# Shaping a nanobody against a MarR family regulator

An arginine on one of the target's helices stood out at this site, offering both a long side chain to lie against and a charged tip for hydrogen bonding. The target was a DNA-binding transcriptional regulator of the MarR family from Arthrobacter.

Target sequence: MPMGYWVRRLDASLQAQLDSTLARVHLSRRQWQVLDTLSAAPVTPAEIRDALRPFNAADGGGGQERDLAALVRRGLVLLLDDRLALTEAGSALRSEAAGLVEAARRELTAGIGADEYSIAVSVLERMSNNADRLASR

Starting nanobody: QVQLVESGGGLVQAGGTLKLSCAASGSLSNFLIMAWYRQAPGKQRELVASILSTGSTNYADSVKGRFTISKDNAENTLYLRMNSLKPEDTAVYYCKALRREFFGSVEYWGQGTQVTVSS

Predicted structure:
């Protein structure tokens, strides 16, 4: 099977597995991405939108706002001085979800060496950059 | 696997300057956020400064105007330039990086470098 078949199949399988994993902790994929990003540092809503844009399907301007509002209502995220930050409960839930995600990642990469994985990522990144250059002509 | 190694700590007089470095074993292009944390004896580890992949920076109020976070993608190194050091800046300083992976990010920490500011 050619590369395009494997890329599409893997992407679909990874998305389904992530959704299944996050359902165990009552998080959507978008909510997980927000909590995961905020675990590193407080950021503004604009900064988190820009950082997560490559991972989100295009929609109206309301998708992120709805997810952020839900996280605030659940007591997982707060806005302080124009920056979003995790609450103690948000940090705890993020840590639990991260543990499940890490376990799934280990299973998905079983039998794959770190060097093999790094080469595969490098190849995909380099081909993507080449395609972008061709598209900009 | 990414390793983070801090250097540049040491003993300095109050009012002095230090520059901390955090060398990464891999490319910085995959990091969403890089940050410096510090932990003084008997205290919780606290965020000092952070830099996003976009270049945006954030600082703790206690260091704002005195410390500067920066990165050098060619050298795969994160920096913290610390000016006007005070005894209360005494702590172990840790480099943290959040690397993008499938399913989310992976967190990496350095082992820390000691900064001691004498009066």
């Amino acid at each position: 099977m050619p590369m395009g078949y494997w890329v599409r199949r893997l992407d679909a399988s990874l998305q389904a597995q992530l959704d299944s994993t996050l359902a165990r902790v009552h998080l959507s994929r978008r909510q997980w991405q927000v909590l995961d990003t905020l675990s590193a540092a407080p950021v503004t809503p604009a900064e988190i939108r820009d950082a997560l844009r490559p991972f989100n399907a295009a929609d109206g301007g309301g998708g992120q706002e709805r997810d952020l509002a839900a996280l605030v209502r659940r007591g997982l995220v707060l806005l302080l001085d124009d920056r979003l930050a995790l609450t103690e409960a948000g940090s705890a839930l993020r840590s639990e979800a991260a543990g499940l995600v890490e376990a799934a990642r280990r299973e998905l990469t079983a039998g794959i060496g770190a060097d093999e994985y790094s080469i595969a990522v490098s190849v995909l990144e380099r081909m993507s950059n080449n395609a972008d250059r061709l598209a900009s002509r | 696997q990414v390793q983070l190694v801090e250097s540049g700590g040491g003993l300095v007089q109050a009012g002095g300057t230090l520059k901390l470095s955090c060398a990464a074993s891999g490319s910085l292009s995959n990091f969403l956020i890089m940050a410096w944390y510090r932990q003084a004896p008997g205290k919780q580890r606290e965020l000092v400064a952070s830099i996003l992949s976009t270049g945006s920076t954030n600082y703790a109020d206690s260091v704002k105007g005195r410390f500067t976070i920066s990165k050098d993608n060619a050298e795969n190194t994160l920096y913290l330039r610390m000016n006007s050091l005070k005894p209360e800046d005494t702590a172990v300083y840790y480099c943290k990086a959040l690397r993008r992976e499938f399913f989310g990010s992976v967190e990496y920490w350095g082992q820390g470098t000691q900064v001691t500011v004498s009066s």

Residues are numbered sequentially along each chain, not by an antibody scheme. The arginine was target R105, and F102 and F103 of the nanobody's third binding loop, CDR3, occupied a hydrophobic patch beside it. CDR1 lay over target T37, A40 and A41, while CDR2 reached target V43, E47 and R83.

Each mutant was compared with its parent, the best design up to that point. All structures and outcomes here were predicted by a model, and none was tested experimentally.

## 1. S56Y/F102S/F103P

With S56Y/F102S/F103P, recognition of the target was predicted to deteriorate. In the parent, both phenylalanines touched target L14 and L108, and binder S56 hydrogen-bonded to target E47. The mutant could not be placed reliably, so losing the two rings was only a plausible explanation. The parent stayed.

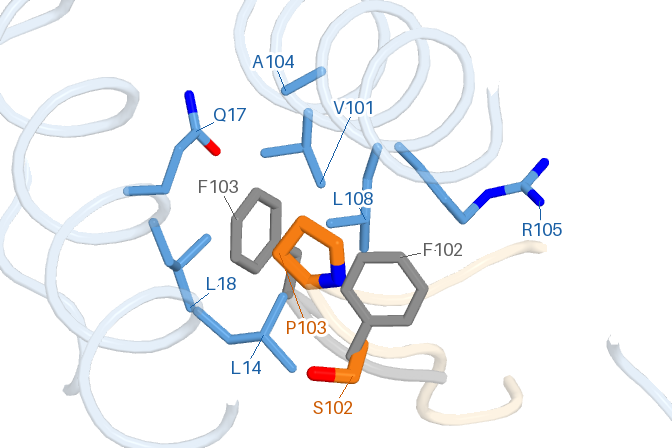
F103P and F102S near target L14, L18, R105 and L108, with old side chains gray, new ones orange and target residues blue. In every panel, a dashed line is a polar contact in that particular model; the text goes by what most predictions agree on, which may be fewer bonds.

## 2. L52P/S105T/E107M

The modelled interaction of L52P/S105T/E107M lost much strength against the parent. Binder L52 had rested on target V43 and E47, S105 had hydrogen-bonded to target D36, and E107 had grazed target R94. No dependable pose emerged. Proline may have distorted CDR2, but its effect was not isolated.

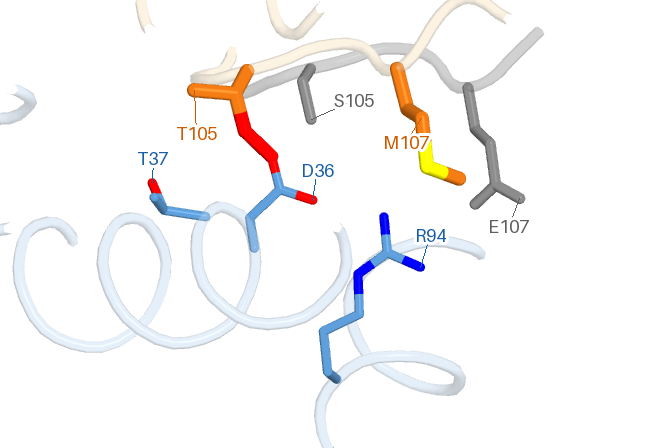
S105T and E107M beside target D36, T37 and R94.

## 3. F103L/S105T/V106R

F103L/S105T/V106R was tried, and predicted binding rose. Binder L103 still met target L14, L18 and L108, while its backbone hydrogen bond moved from target W32 to R105. Binder T105 kept a bond to target D36 and added one to target R105. Where valine had made little contact, binder R106 formed a salt bridge with target E102, perhaps outweighing repulsion from the nearby R105. All three changes were carried forward.

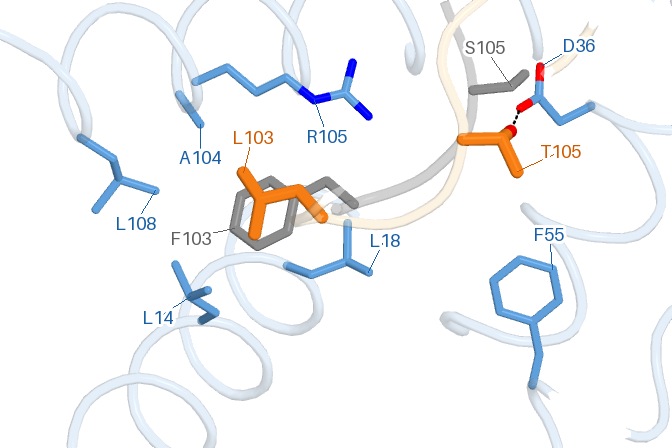
F103L and S105T among target L14, L18, D36, F55 and R105.

## 4. I33F/S53Y/L98I

Recognition was expected to worsen with I33F/S53Y/L98I. Binder F33 added a contact with target A41, and Y53 gained hydrogen bonds to the backbone of target E47 and A51. However, I98 lost leucine's contacts with target D36 and T37, and packing disappeared elsewhere too. The gains apparently did not cover the losses, and the parent stayed.

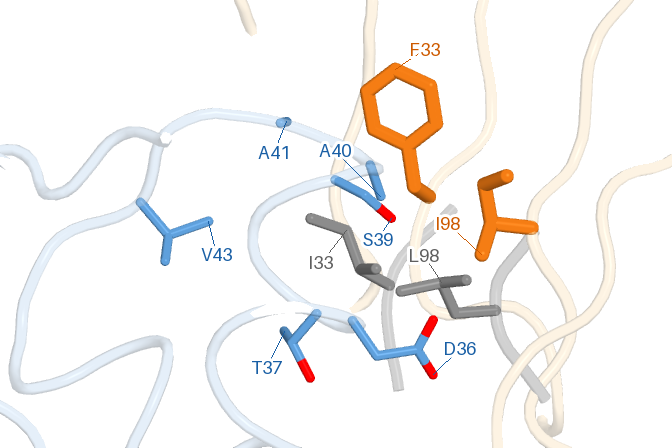
L98I and I33F near target D36, T37, A40 and A41.

## 5. I33A/L98N/E101Y

The computed interaction of I33A/L98N/E101Y gained strength over the parent. Binder E101 had lacked a stable partner, whereas Y101 lay against target R105 and Y117. An aromatic face suits both arginine and tyrosine, which may explain the gain, though the changes were not separated. Binder A33 and N98 both maintained contact with target A40. This mutant became the parent.

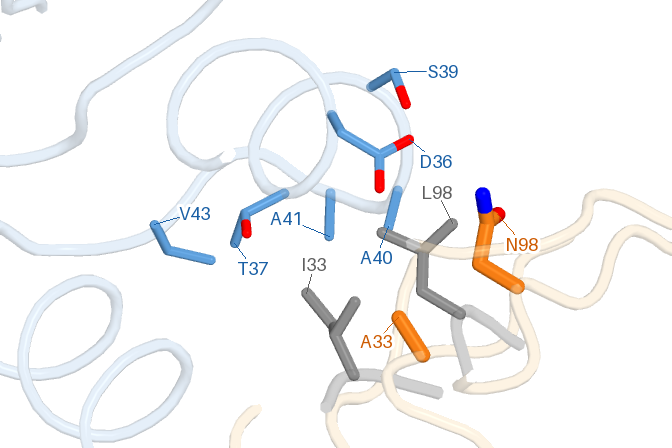
L98N and I33A near target T37, S39 and A40.

## 6. S50T/L52R/G104R

When S50T/L52R/G104R was tried, modelled binding dropped sharply. The parent's G104 had sat just within reach of target W32, D36 and R105, and its L52 had covered target V43. Bulky, charged arginines may have fitted neither place, although the mutant gave no trustworthy pose to check.

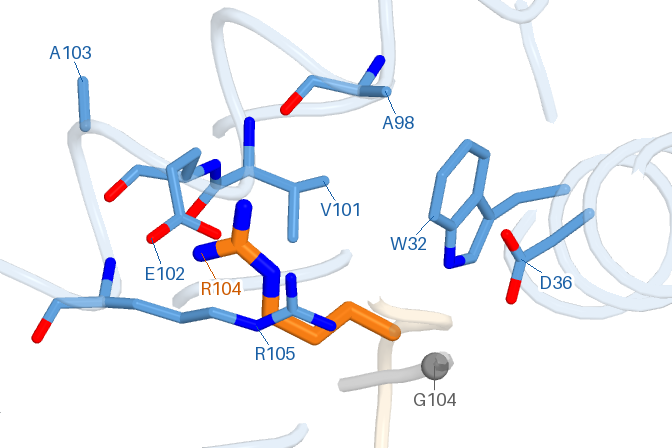
G104R, with the mutant laid onto the parent's pose, near target W32, D36, E102 and R105.

## 7. N58W/K96W/G104D

With N58W/K96W/G104D, predicted recognition deteriorated greatly. The tryptophans found contacts along target A40 to P42, but gave up the hydrogen bonds from binder N58 to target R83 and from binder K96 to the backbone of target S39. The new D104 found no lasting partner. The nanobody also shifted, suggesting that the parent's arrangement could not accommodate these side chains together.

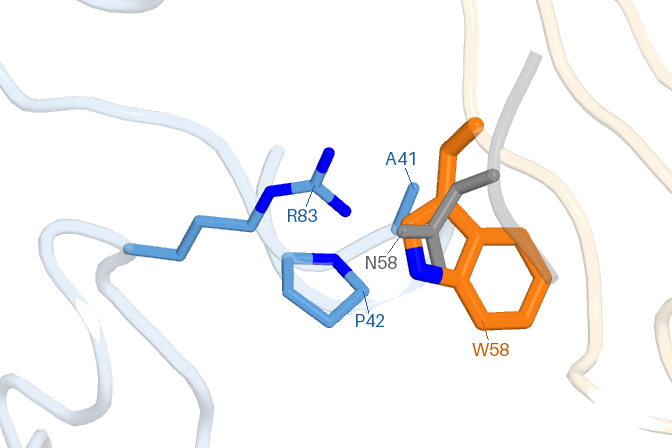
N58W beside target A41, P42 and R83.

## 8. A33E/S50Y/T105Y

The interaction of A33E/S50Y/T105Y was predicted to be far weaker than the parent's. Binder A33 had touched target A40, S50 had brushed target A41 and P42, and T105 had bonded to target D36. Each change enlarged a small residue, so crowding was a reasonable guess, but the mutant's placement was uncertain.

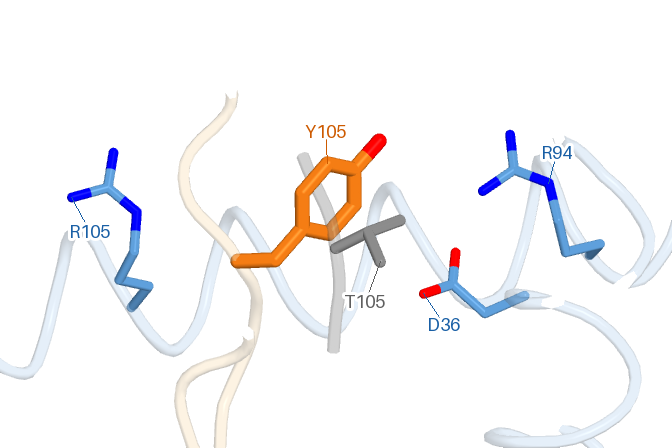
T105Y near target D36, R94 and R105.

## 9. T57W/N58D/N98Y

T57W/N58D/N98Y was tried, and computed binding fell steeply. In the parent, N58 and the backbone of T57 hydrogen-bonded to target R83, while N98 touched target A40. Aspartate might seem a natural partner for that arginine, but it arrived with two large rings, and there was no reliable structure from which to assign blame.

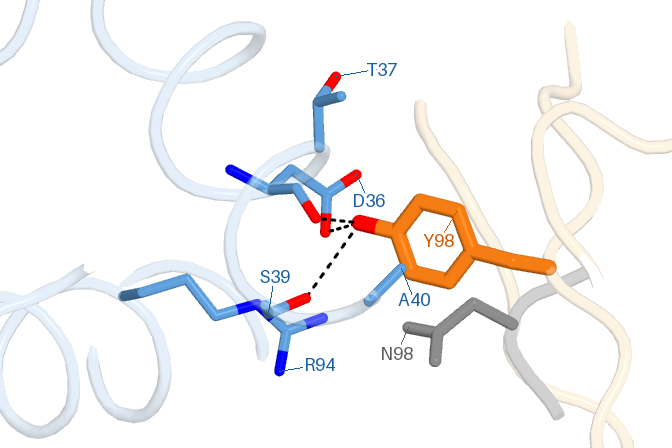
N98Y near target D36, T37, A40 and R94.

## 10. N58K/Y101W/G104V

Recognition was expected to suffer badly from N58K/Y101W/G104V. Binder K58 lost asparagine's contacts with target P42 and R83, possibly through charge repulsion, and W101 kept target Y117 but lost R105. Binder V104 reached target W32, V101 and E102, yet the nanobody moved and shed contacts with target S39, A40 and P42. Extra packing in one place may have pried another apart.

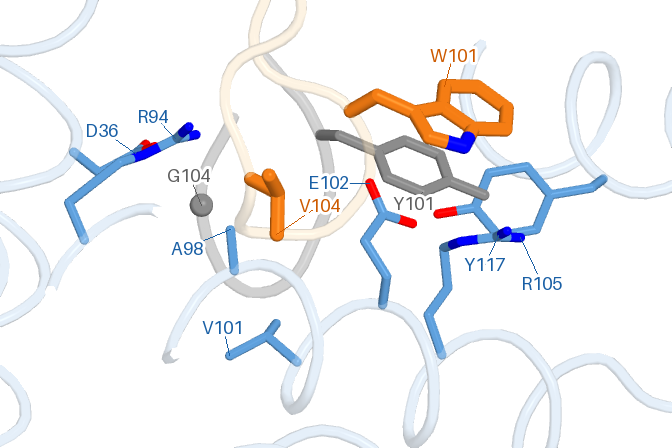
G104V and Y101W among target V101, E102, R105 and Y117.

## 11. L32H/L52V/S56N

The modelled interaction of L32H/L52V/S56N lost a great deal of the parent's strength. Binder L32 had covered target T37 and A40, L52 had met target V43 and E47, and S56 had bonded to that glutamate. A more polar histidine and a shorter valine may have weakened the packing, but no clear pose was available to confirm it.

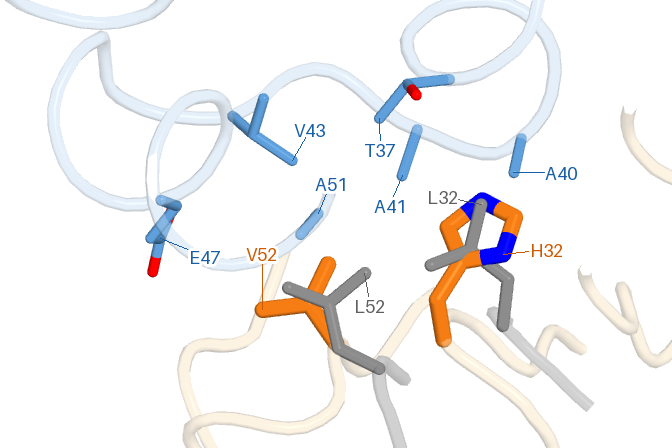
L52V and L32H near target T37, A40, V43 and E47.

## 12. S50R/F102W/G104I

On trying S50R/F102W/G104I, the model predicted a large drop in binding. Binder W102 retained target R105 and L108 but lost phenylalanine's contacts with target L14, T109 and Y117, along with its backbone hydrogen bond. Binder I104 reached target A98, V101 and E102, and R50 met target A41, while CDR1 lost contacts. The added bulk seemed to displace existing packing, and the parent stayed.

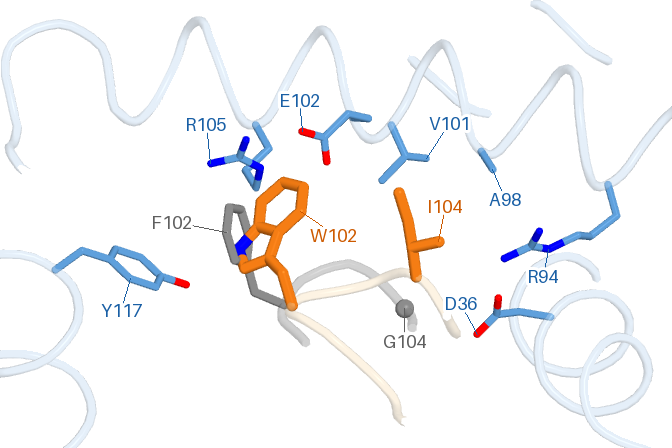
F102W and G104I among target A98, V101, E102, R105 and Y117.

## 13. F31L/Y101E/T105G

With F31L/Y101E/T105G, recognition was predicted to decline. Binder E101 only grazed target R105 and left Y117, so an opposite charge appeared to be a poor substitute for the ring. Binder G105 preserved the backbone bonds to target D36 and R105 but had no hydroxyl to offer the aspartate. Binder position 31 had no stable contact before or after.

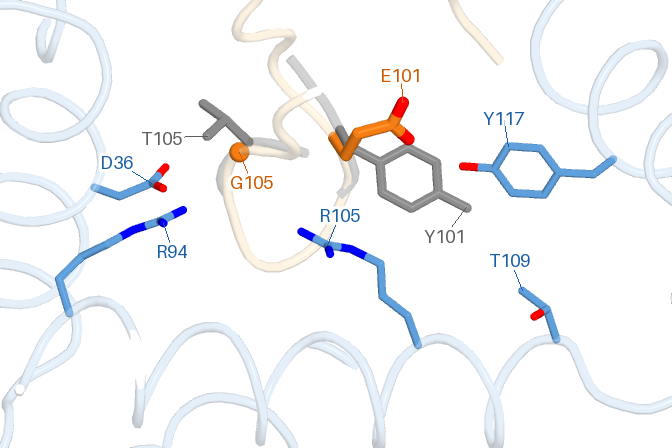
T105G and Y101E near target D36, R105 and Y117.

## 14. F31I/L52F/S53A

The predicted interaction of F31I/L52F/S53A was stronger than the parent's. Binder F52 kept target V43 and exchanged E47 for T37 and A51. Nearby, binder T54 gained a hydrogen bond to target E47, and binder S56 replaced N58 in bonding to target R83. Neither I31 nor A53 made steady contact, so the broader ring was a plausible contributor, though its companions could have shaped the loops. All three changes were kept.

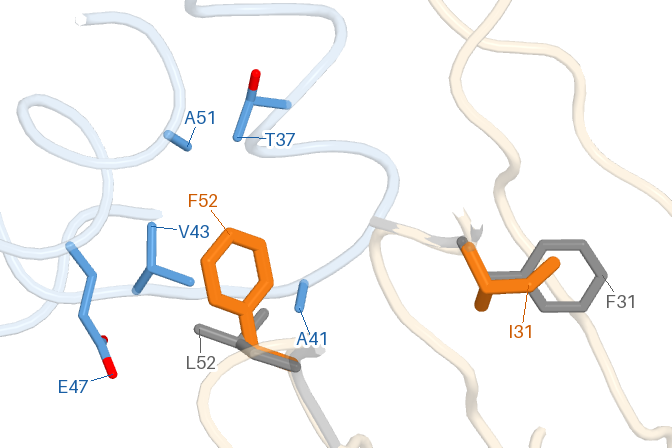
L52F and F31I with target T37, V43, E47 and A51.

## 15. A33I/Y101E/T105S

A33I/Y101E/T105S was tried, and modelled binding dropped heavily. All three changes restored starting residues. Binder E101 lost the ring's contacts with target R105 and Y117, and S105 still bonded to target D36 but no longer to R105. Binder I33 added target A41, while F52 lost target T37, hinting that the two larger side chains competed for space. The parent stayed.

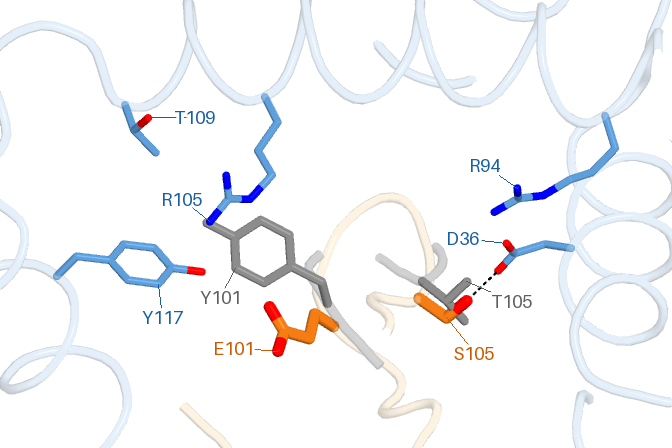
T105S and Y101E near target D36, R105 and Y117.

## What the target wanted from a binder

Mutant 14 was the best design overall and was predicted to bind far better than the start. It combined F103L/S105T/V106R, I33A/L98N/E101Y and F31I/L52F/S53A.

Final sequence: QVQLVESGGGLVQAGGTLKLSCAASGSLSNILAMAWYRQAPGKQRELVASIFATGSTNYADSVKGRFTISKDNAENTLYLRMNSLKPEDTAVYYCKANRRYFLGTREYWGQGTQVTVSS

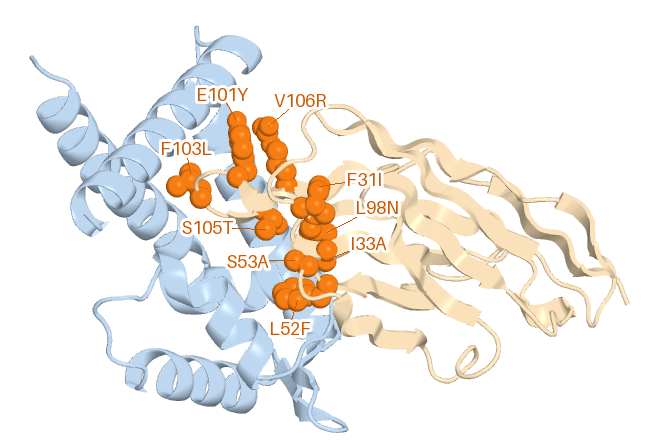
The whole final complex, with the target pale blue, the binder pale orange and side chains that differ from the start as orange spheres.

Because changes always came in threes, preferences at single positions remained inferences. In CDR3, the predictions favored tyrosine at 101 against target R105 and Y117, followed by hydrophobic F102 and L103 on the patch around target L14, L18 and L108. They also favored glycine at 104 and a small hydroxyl-bearing residue at 105, here threonine, for target D36. Binder R106 and E107 supplied complementary charges for target E102 and R94.

Elsewhere, the favored design placed compact A33 and N98 against target A40, and hydrophobic L32 and F52 against target T37. Small polar residues at binder 54, 56 and 57 hydrogen-bonded to target E47 or R83, while K96 held the backbone of target S39.

The predictions argued against glutamate at binder 101 and against replacing F102, N58 or G104, with all four mutants that lost the glycine faring far worse. Added bulk facing target A40 to P42, at binder 33, 50, 96 or 98, also appeared only in losing mutants. New contacts tended to be favored when they left both the CDR3 patch and this second surface engaged.